Student: The target is a bacterial ABM domain-containing protein: MNTSSNVLVSIAVLKAKAGKEQALKQELLALVEPTRAEPGNLDYVLFKLRDEQGTFYMREAFRDQAALDAHFSMPYFQRFAATVDDLLEEPLQLIFLEQVSA

The starting binder is a nanobody: EVQLLESGGGEVQPGGSLRLSCAASGFTVRLNIMSWYRQAPGKQREWVSVIQPSGSTNYAESVKGRFTISRDNAKNTLYLQMSSLRAEDTAVYYCAKASYSGGIFRIYWGQGTLVTVKP

The predicted pose of the binder on its target:
């Protein structure tokens, strides 16, 4: 947080349990449009690891901590959170990043 | 250590009221995103309500206008005031805390408290 920006940039990593890959994909896709409509969301793009089934990356950016808290508090995210443990091989990683290139 | 202990469940007639409590320890309720969920027999767990550190709240459509989430920061306790209860509100109710520290996002769950709305 040594910049003049409060922007939170992160990568979420989600690894599906065997046999749950398509279900996890559909749940993550359902988050995309509502999240992009949030006033505090700056970036939200879902990726799948190439040539591997069941590992997904969400590239994210939110205006500040309050915007990220608002995101986690949205009904669609709370509904996703209700069942996510049944879909994930391991806990969701949330990796915060500092931009080092201009 | 994060601990969440729900209480206040019981049997109630349709149209009745209950207040659920969730005593928390190992963290400060005021500073965290806190939620209520419920699970009816044979069904998936469903979200009920959430309160942010800011105090902002949201509710599932099925409970809007009947349930109120709140907290008492001095007691480090989360509440769910339920009114106008219906048979479909019968479920085990869970307190939950969202956490994203150490690079891991995780939901901590309480053990649940049973609410039964008798026909």

How does it sit?

Tutor: All structures and binding effects here come from computation, not experiment. Numbering is sequential along each chain, with no antibody scheme. The binder's Ser35, Tyr37 and Trp47 hydrogen-bond to Gln78 on a target helix, while CDR1 and CDR2 cover the surface from Asp69 to Pro75. CDR3 pairs backbone to backbone with the target's Leu92 and Leu94 and lays side chains on the hydrophobic patch alongside.

Student: The first candidate changes Ile33 to Val in CDR1, where isoleucine rests on the target's Asp69 and Phe72. Could that weaken the interaction?

Tutor: Unlikely; predicted binding stays similar. Valine trades Phe72 for the target's Ser73, and the binder's Gln52 and Pro53 gain contacts, perhaps compensating. The parent, meaning the best design so far, changes only upon improvement, so isoleucine stays.

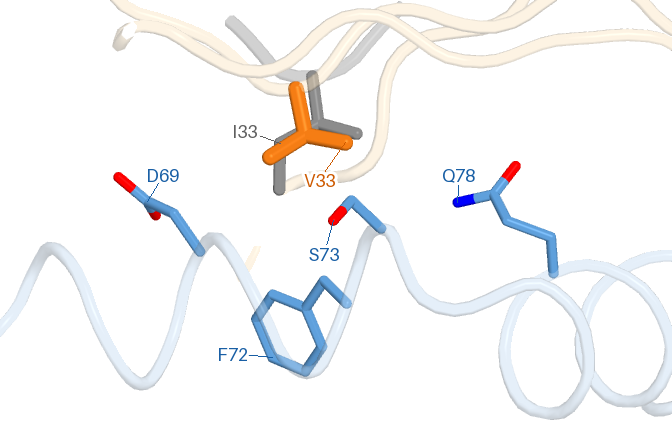
Ile33 to Val, with the old side chain gray, the new one orange, and target residues Asp69, Phe72, Ser73 and Gln78 blue. Only one of the repeated predictions is pictured each time, with dashes for its possible hydrogen bonds; the text goes by what most predictions agree on, which may be fewer bonds.

Student: Ser35 in CDR1 hydrogen-bonds to the target's Gln78. Does Ser35 to Gln raise, lower or preserve binding?

Tutor: It lowers predicted binding sharply. No reliable bound arrangement emerges; possibly glutamine is too long for this space.

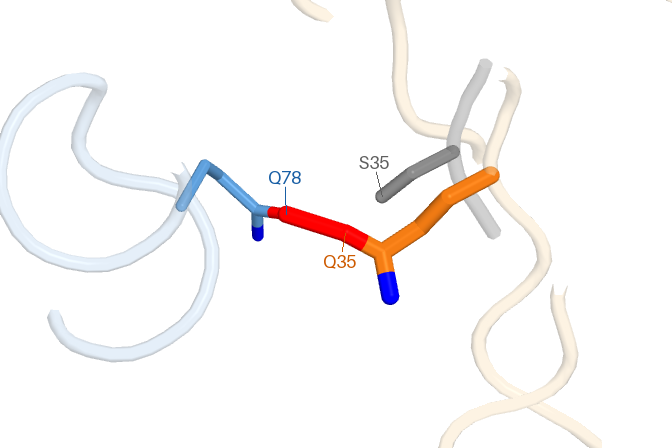
Ser35 to Gln beside the target's Gln78.

Student: Gly103 in CDR3 bonds through its backbone to the target's Leu94. Would Gly103 to Asn compromise the hold?

Tutor: Unlikely; the hold is expected to tighten, and this becomes the parent. The same bond persists, so contacts don't explain the gain. Asparagine may make the loop less floppy.

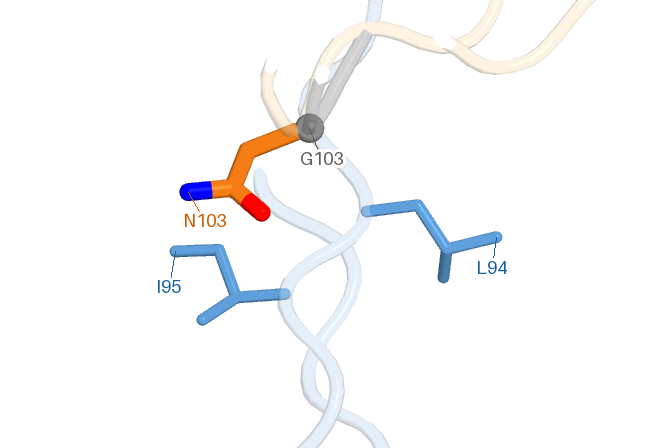
Gly103 to Asn with the target's Leu94 and Ile95.

Student: Ile107 in CDR3 lies against the target's Ala81. Could Ile107 to Leu boost binding?

Tutor: No, computed binding stays level, so the parent stands. Leucine still covers Ala81, with some contact shifts nearby. Its similar size and greasiness probably make it an adequate substitute.

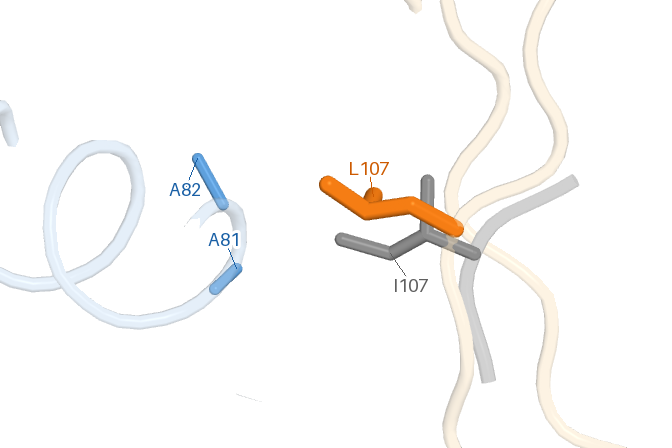
Ile107 to Leu near the target's Ala81 and Ala82.

Student: Is Ile33 to Gln with Pro53 to Tyr an improvement? Isoleucine meets the target's Asp69 and Phe72, while the CDR2 proline grazes Asp69.

Tutor: No, a predicted step backward. Glutamine only brushes the target, tyrosine finds no lasting partner, and the binder's Phe105 loses Phe72. Poorer hydrophobic packing may be responsible, though neither replacement is isolated.

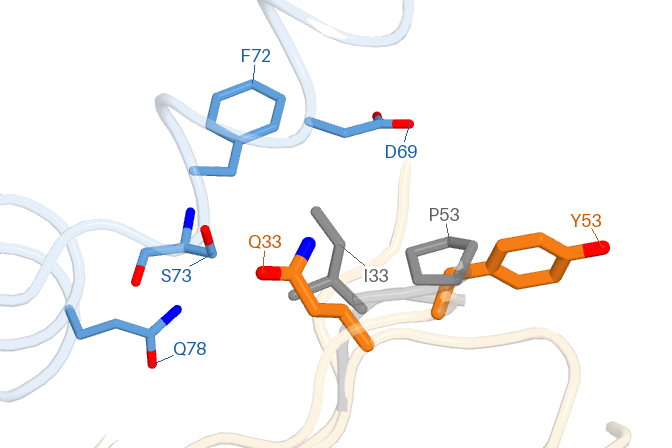
Ile33 to Gln and Pro53 to Tyr, with the target's Asp69, Phe72 and Ser73.

Student: Could Ser35 to Met, replacing the hydroxyl that bonds to the target's Gln78, weaken the interaction?

Tutor: Yes, the model has it weakening greatly. Methionine hardly engages Gln78, and the binder's Trp47 and Val50 lose some packing. It probably crowds the site while offering no equivalent hydrogen bond.

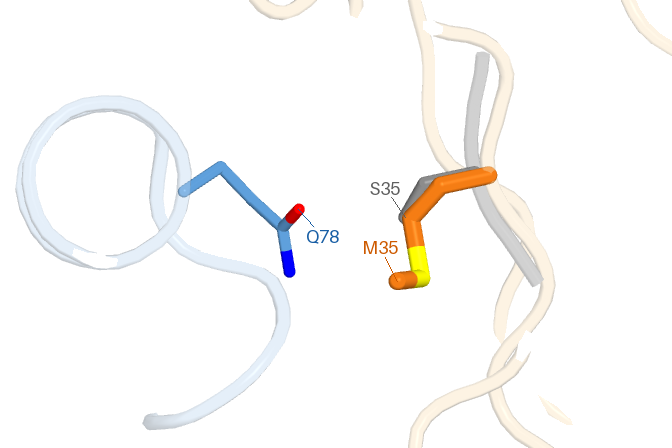
Ser35 to Met beside the target's Gln78.

Student: And Ser35 to Thr, at that same contact with the target's Gln78: does binding rise, fall or hold?

Tutor: It is predicted to fall. Threonine has a hydroxyl but misses the bond, and the binder's Tyr37 and Trp47 each lose hydrogen bonding to Gln78. Even an added methyl seems to disturb the network.

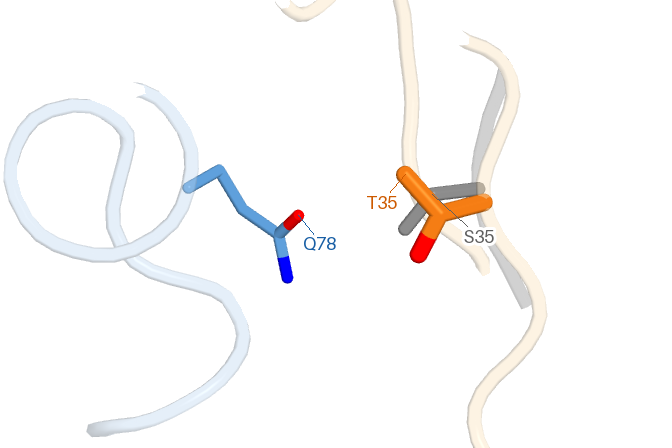
Ser35 to Thr beside the target's Gln78.

Student: Would Ile33 to Asn with Val50 to Tyr compromise the hold? Isoleucine contacts the target's Asp69 and Phe72, and the CDR2 valine its Ser73 and Gln78.

Tutor: Yes, severely, by prediction. Tyrosine keeps valine's partners and reaches Phe72, but asparagine only skims the surface. Lost hydrophobic cover or added bulk could be the cause.

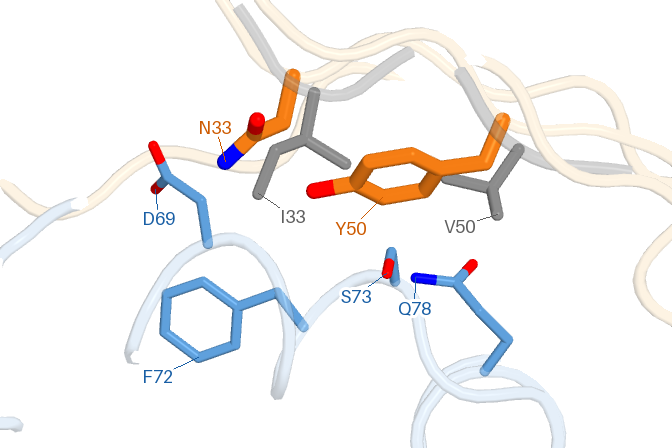
Ile33 to Asn and Val50 to Tyr, with the target's Asp69, Phe72, Ser73 and Gln78.

Student: Ala98 in CDR3 has no consistent target contact. Could Ala98 to Val boost binding?

Tutor: Yes, modelled binding improves, making this the parent. Valine lightly touches the target's Gln78, while the binder's Tyr100 regains Gln65 and Leu68 and its Phe105 reaches Ala81. A little more bulk may brace the loop.

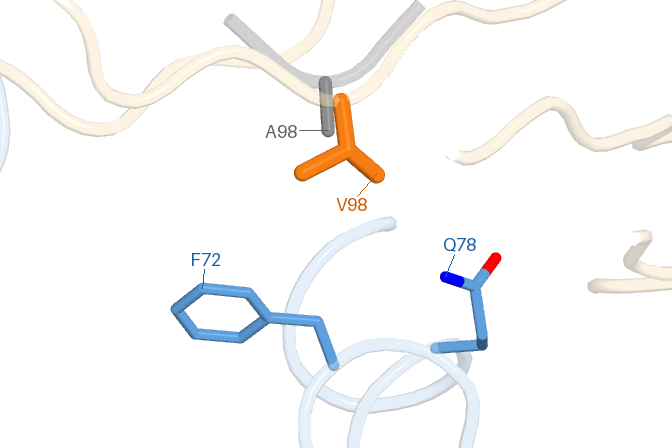
Ala98 to Val near the target's Phe72 and Gln78.

Student: Phe105 in CDR3 nestles among the target's Phe72, Phe77, Ala81 and Leu92, also pairing with Leu92's backbone. Does Phe105 to Pro improve on the parent?

Tutor: No, it is a large predicted step backward, with no dependable placement on the target. Proline lacks both the aromatic ring and a backbone NH, so packing and pairing probably both suffer.

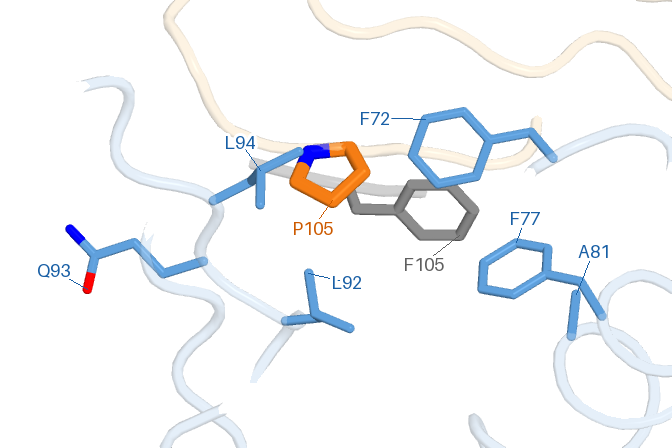
Phe105 to Pro among the target's Phe72, Phe77, Ala81 and Leu92.

Student: Tyr100 in CDR3 hydrogen-bonds to the target's Gln65 and Asp69 and contacts Leu68, Phe72, Leu94 and Phe96. Could Tyr100 to Val weaken the interaction?

Tutor: Unlikely; it is expected to stay similar, and the parent remains. Valine retains only Phe72, Leu94 and Phe96, suggesting that hydrophobic contact matters more here than tyrosine's hydrogen bonds.

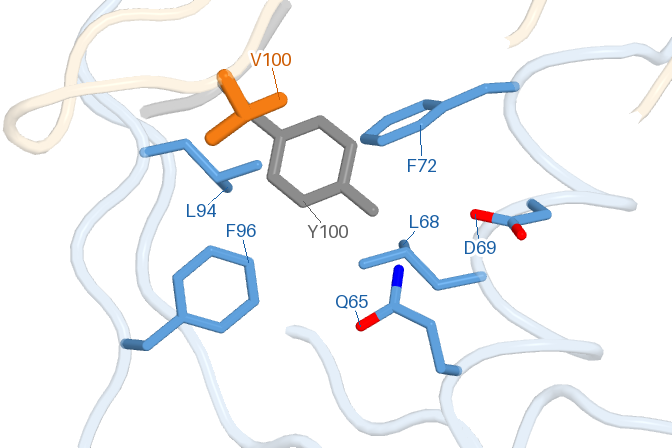
Tyr100 to Val with the target's Gln65, Asp69, Phe72, Leu94 and Phe96.

Student: Pro53 just grazes the target's Asp69. Does Pro53 to Arg raise, lower or preserve binding?

Tutor: It lowers computed binding. Arginine forms a salt bridge with Asp69, but the binder's Phe105 loses Ala81. The charge pair may not repay the loss of proline's rigidity.

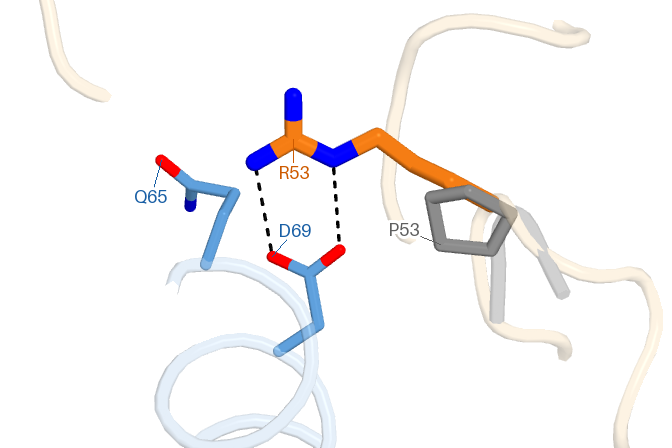
Pro53 to Arg near the target's Gln65 and Asp69.

Student: Gln52 in CDR2 leans on the target's Ser73. Would Gln52 to His compromise the hold?

Tutor: Yes, the predicted hold loosens greatly. Histidine keeps Ser73 and adds Asp69, while the binder's Ile104 loses the target's Gln93. Those small changes don't explain so large a drop.

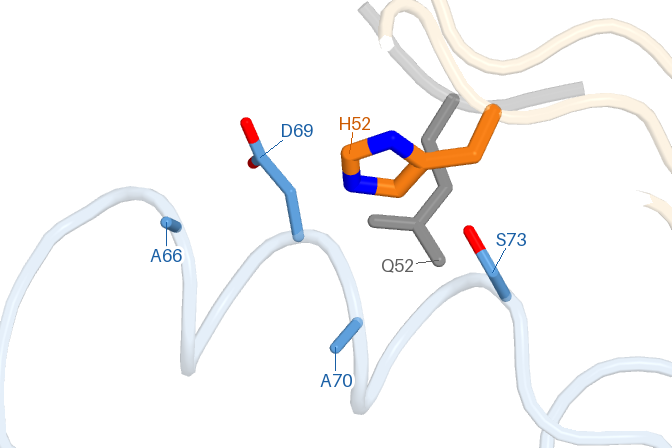
Gln52 to His with the target's Asp69, Ala70 and Ser73.

Student: Could Ile107 to Asn, at the contact with the target's Ala81, boost binding?

Tutor: No, it is expected to reduce it. Asparagine scarcely reaches Ala81, and the binder's Phe105 loses that residue too. A polar amide is probably a poor partner for alanine's methyl group.

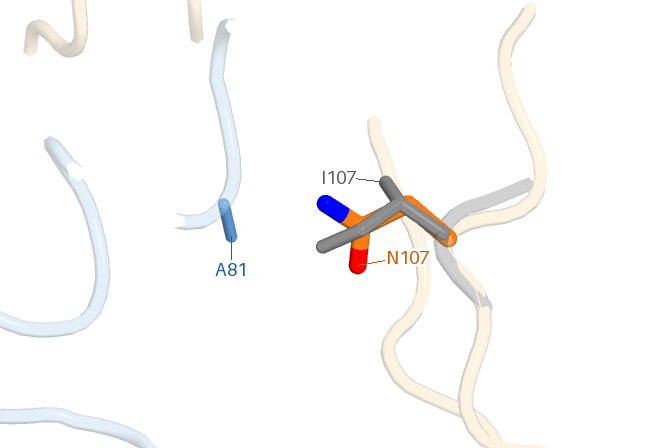
Ile107 to Asn beside the target's Ala81.

Student: Is Asn58 to His with Tyr100 to Thr an improvement? The CDR2 asparagine touches the target's Pro75; tyrosine bonds to Gln65 and Asp69 and covers the hydrophobic patch.

Tutor: Yes, a predicted improvement, and both enter the parent. Histidine spans the target's Ser73, Met74 and Pro75, while threonine keeps Phe72 and Leu94. The ring's broader contact may help, but neither replacement can be credited alone.

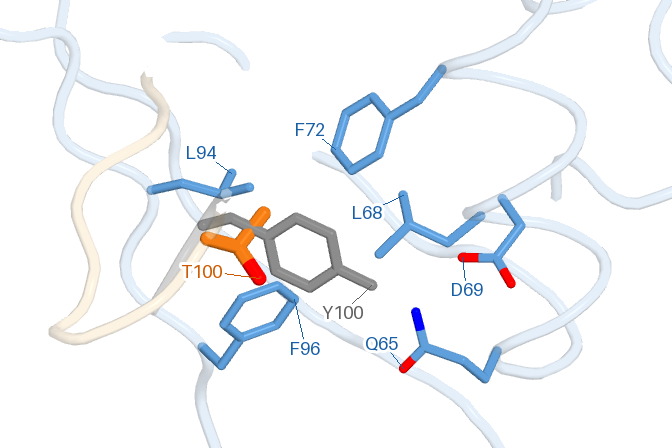
Tyr100 to Thr with the target's Gln65, Asp69, Phe72 and Leu94.

Student: Could Ile33 to Arg with Phe105 to Met weaken the interaction? Both old residues touch the target's Phe72, with isoleucine also on Asp69 and phenylalanine on Phe77, Ala81 and Leu92.

Tutor: Yes, drastically in the model, which yields no trustworthy complex. Adding charge and removing a ring around Phe72 might spoil the packing, though their shares are unknown.

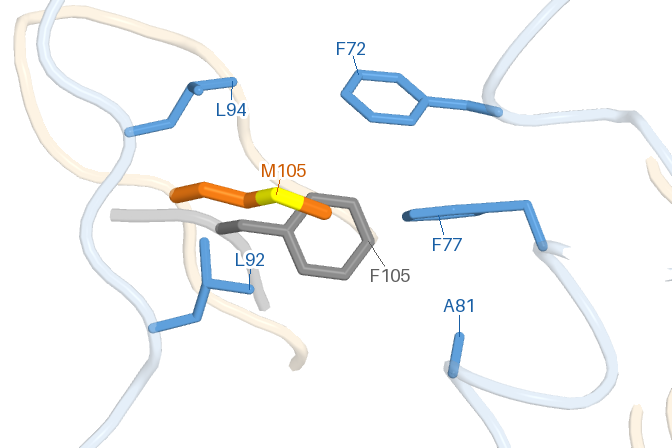
Phe105 to Met among the target's Phe72, Phe77, Ala81 and Leu92.

Student: Ser35 bonds to the target's Gln78, and Ile107 covers its Ala81. What does Ser35 to Gln with Ile107 to Met do to binding?

Tutor: It lowers predicted binding steeply, leaving the binder's position uncertain. Glutamine alone did likewise in an earlier parent, so this says little about methionine.

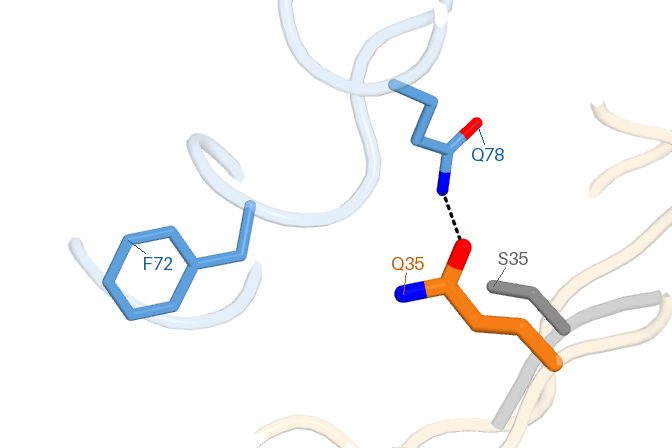
Ser35 to Gln with the target's Phe72 and Gln78.

Student: In the current parent, would Ile107 to Leu, against the target's Ala81, compromise the hold?

Tutor: Unlikely; the modelled hold is about the same, so isoleucine stays. Leucine again covers Ala81, suggesting that either branched shape serves.

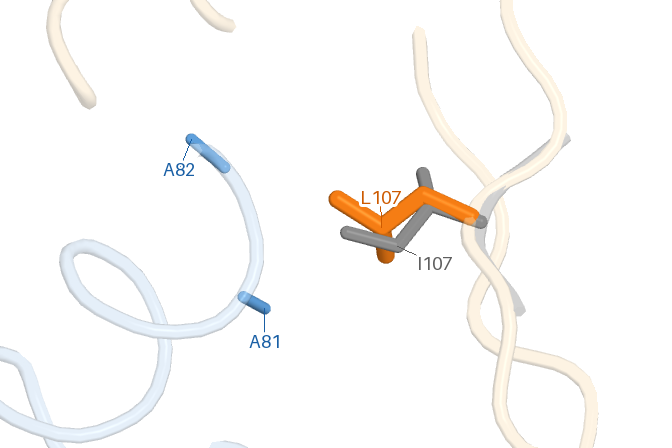
Ile107 to Leu near the target's Ala81 and Ala82.

Student: Could Ser35 to Asn with Val98 to Trp boost binding? Serine bonds to the target's Gln78, and valine brushes Phe72 and Gln78.

Tutor: No, predicted binding drops heavily, and no convincing docking remains. Both replacements add bulk near Gln78, so crowding by either is plausible.

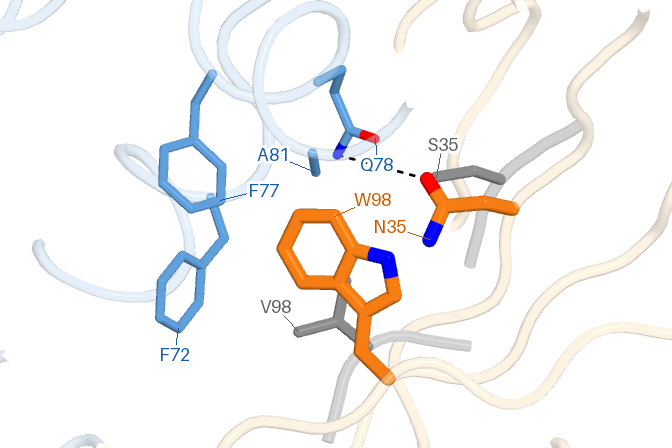
Ser35 to Asn and Val98 to Trp, with the target's Phe72, Phe77, Gln78 and Ala81.

Student: Which design comes out best overall?

Tutor: The one carrying Asn58 to His, Ala98 to Val, Tyr100 to Thr and Gly103 to Asn. It is predicted to bind far better than the start, with a confidently modelled interface.

Its sequence is: EVQLLESGGGEVQPGGSLRLSCAASGFTVRLNIMSWYRQAPGKQREWVSVIQPSGSTHYAESVKGRFTISRDNAKNTLYLQMSSLRAEDTAVYYCAKVSTSGNIFRIYWGQGTLVTVKP

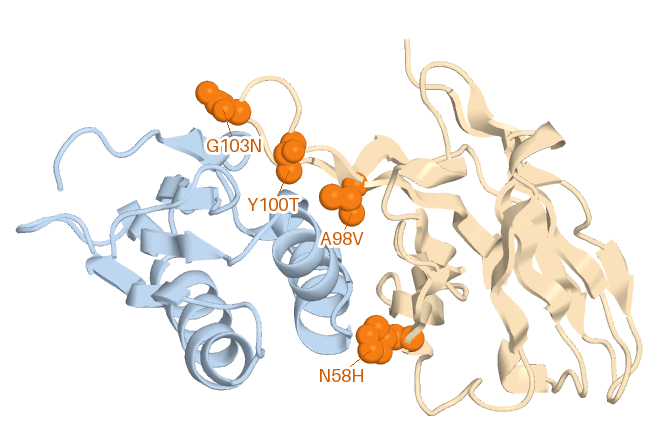
The whole final complex, with the target pale blue, the binder pale orange, and side chains that differ from the start as orange spheres.

Student: So what does this target want from a binder?

Tutor: The predictions favor a close hydrogen-bond network around the target's Gln78, supplied by the binder's Ser35, Tyr37 and Trp47. Serine appears to be the size that fits: every larger residue tried there, alone or paired, fares worse.

They also favor hydrophobic cover over the target's Phe72, Phe77, Ala81 and Leu92. On the binder, that means an aromatic Phe105, isoleucine or valine at 33, and isoleucine or leucine at 107. The backbone at binder positions 103 and 105 should stay free to pair with the target's Leu94 and Leu92, with Asn103 and Val98 possibly steadying the loop. Position 100 tolerates a smaller side chain, and His58 is favored together with Thr100.

The predictions argue against heavy bulk beside the target's Gln78, polar replacements at binder position 107 and probably 33, proline at 105, and histidine at 52. They also favor keeping Pro53 over arginine, since even a new salt bridge can come with weaker predicted binding.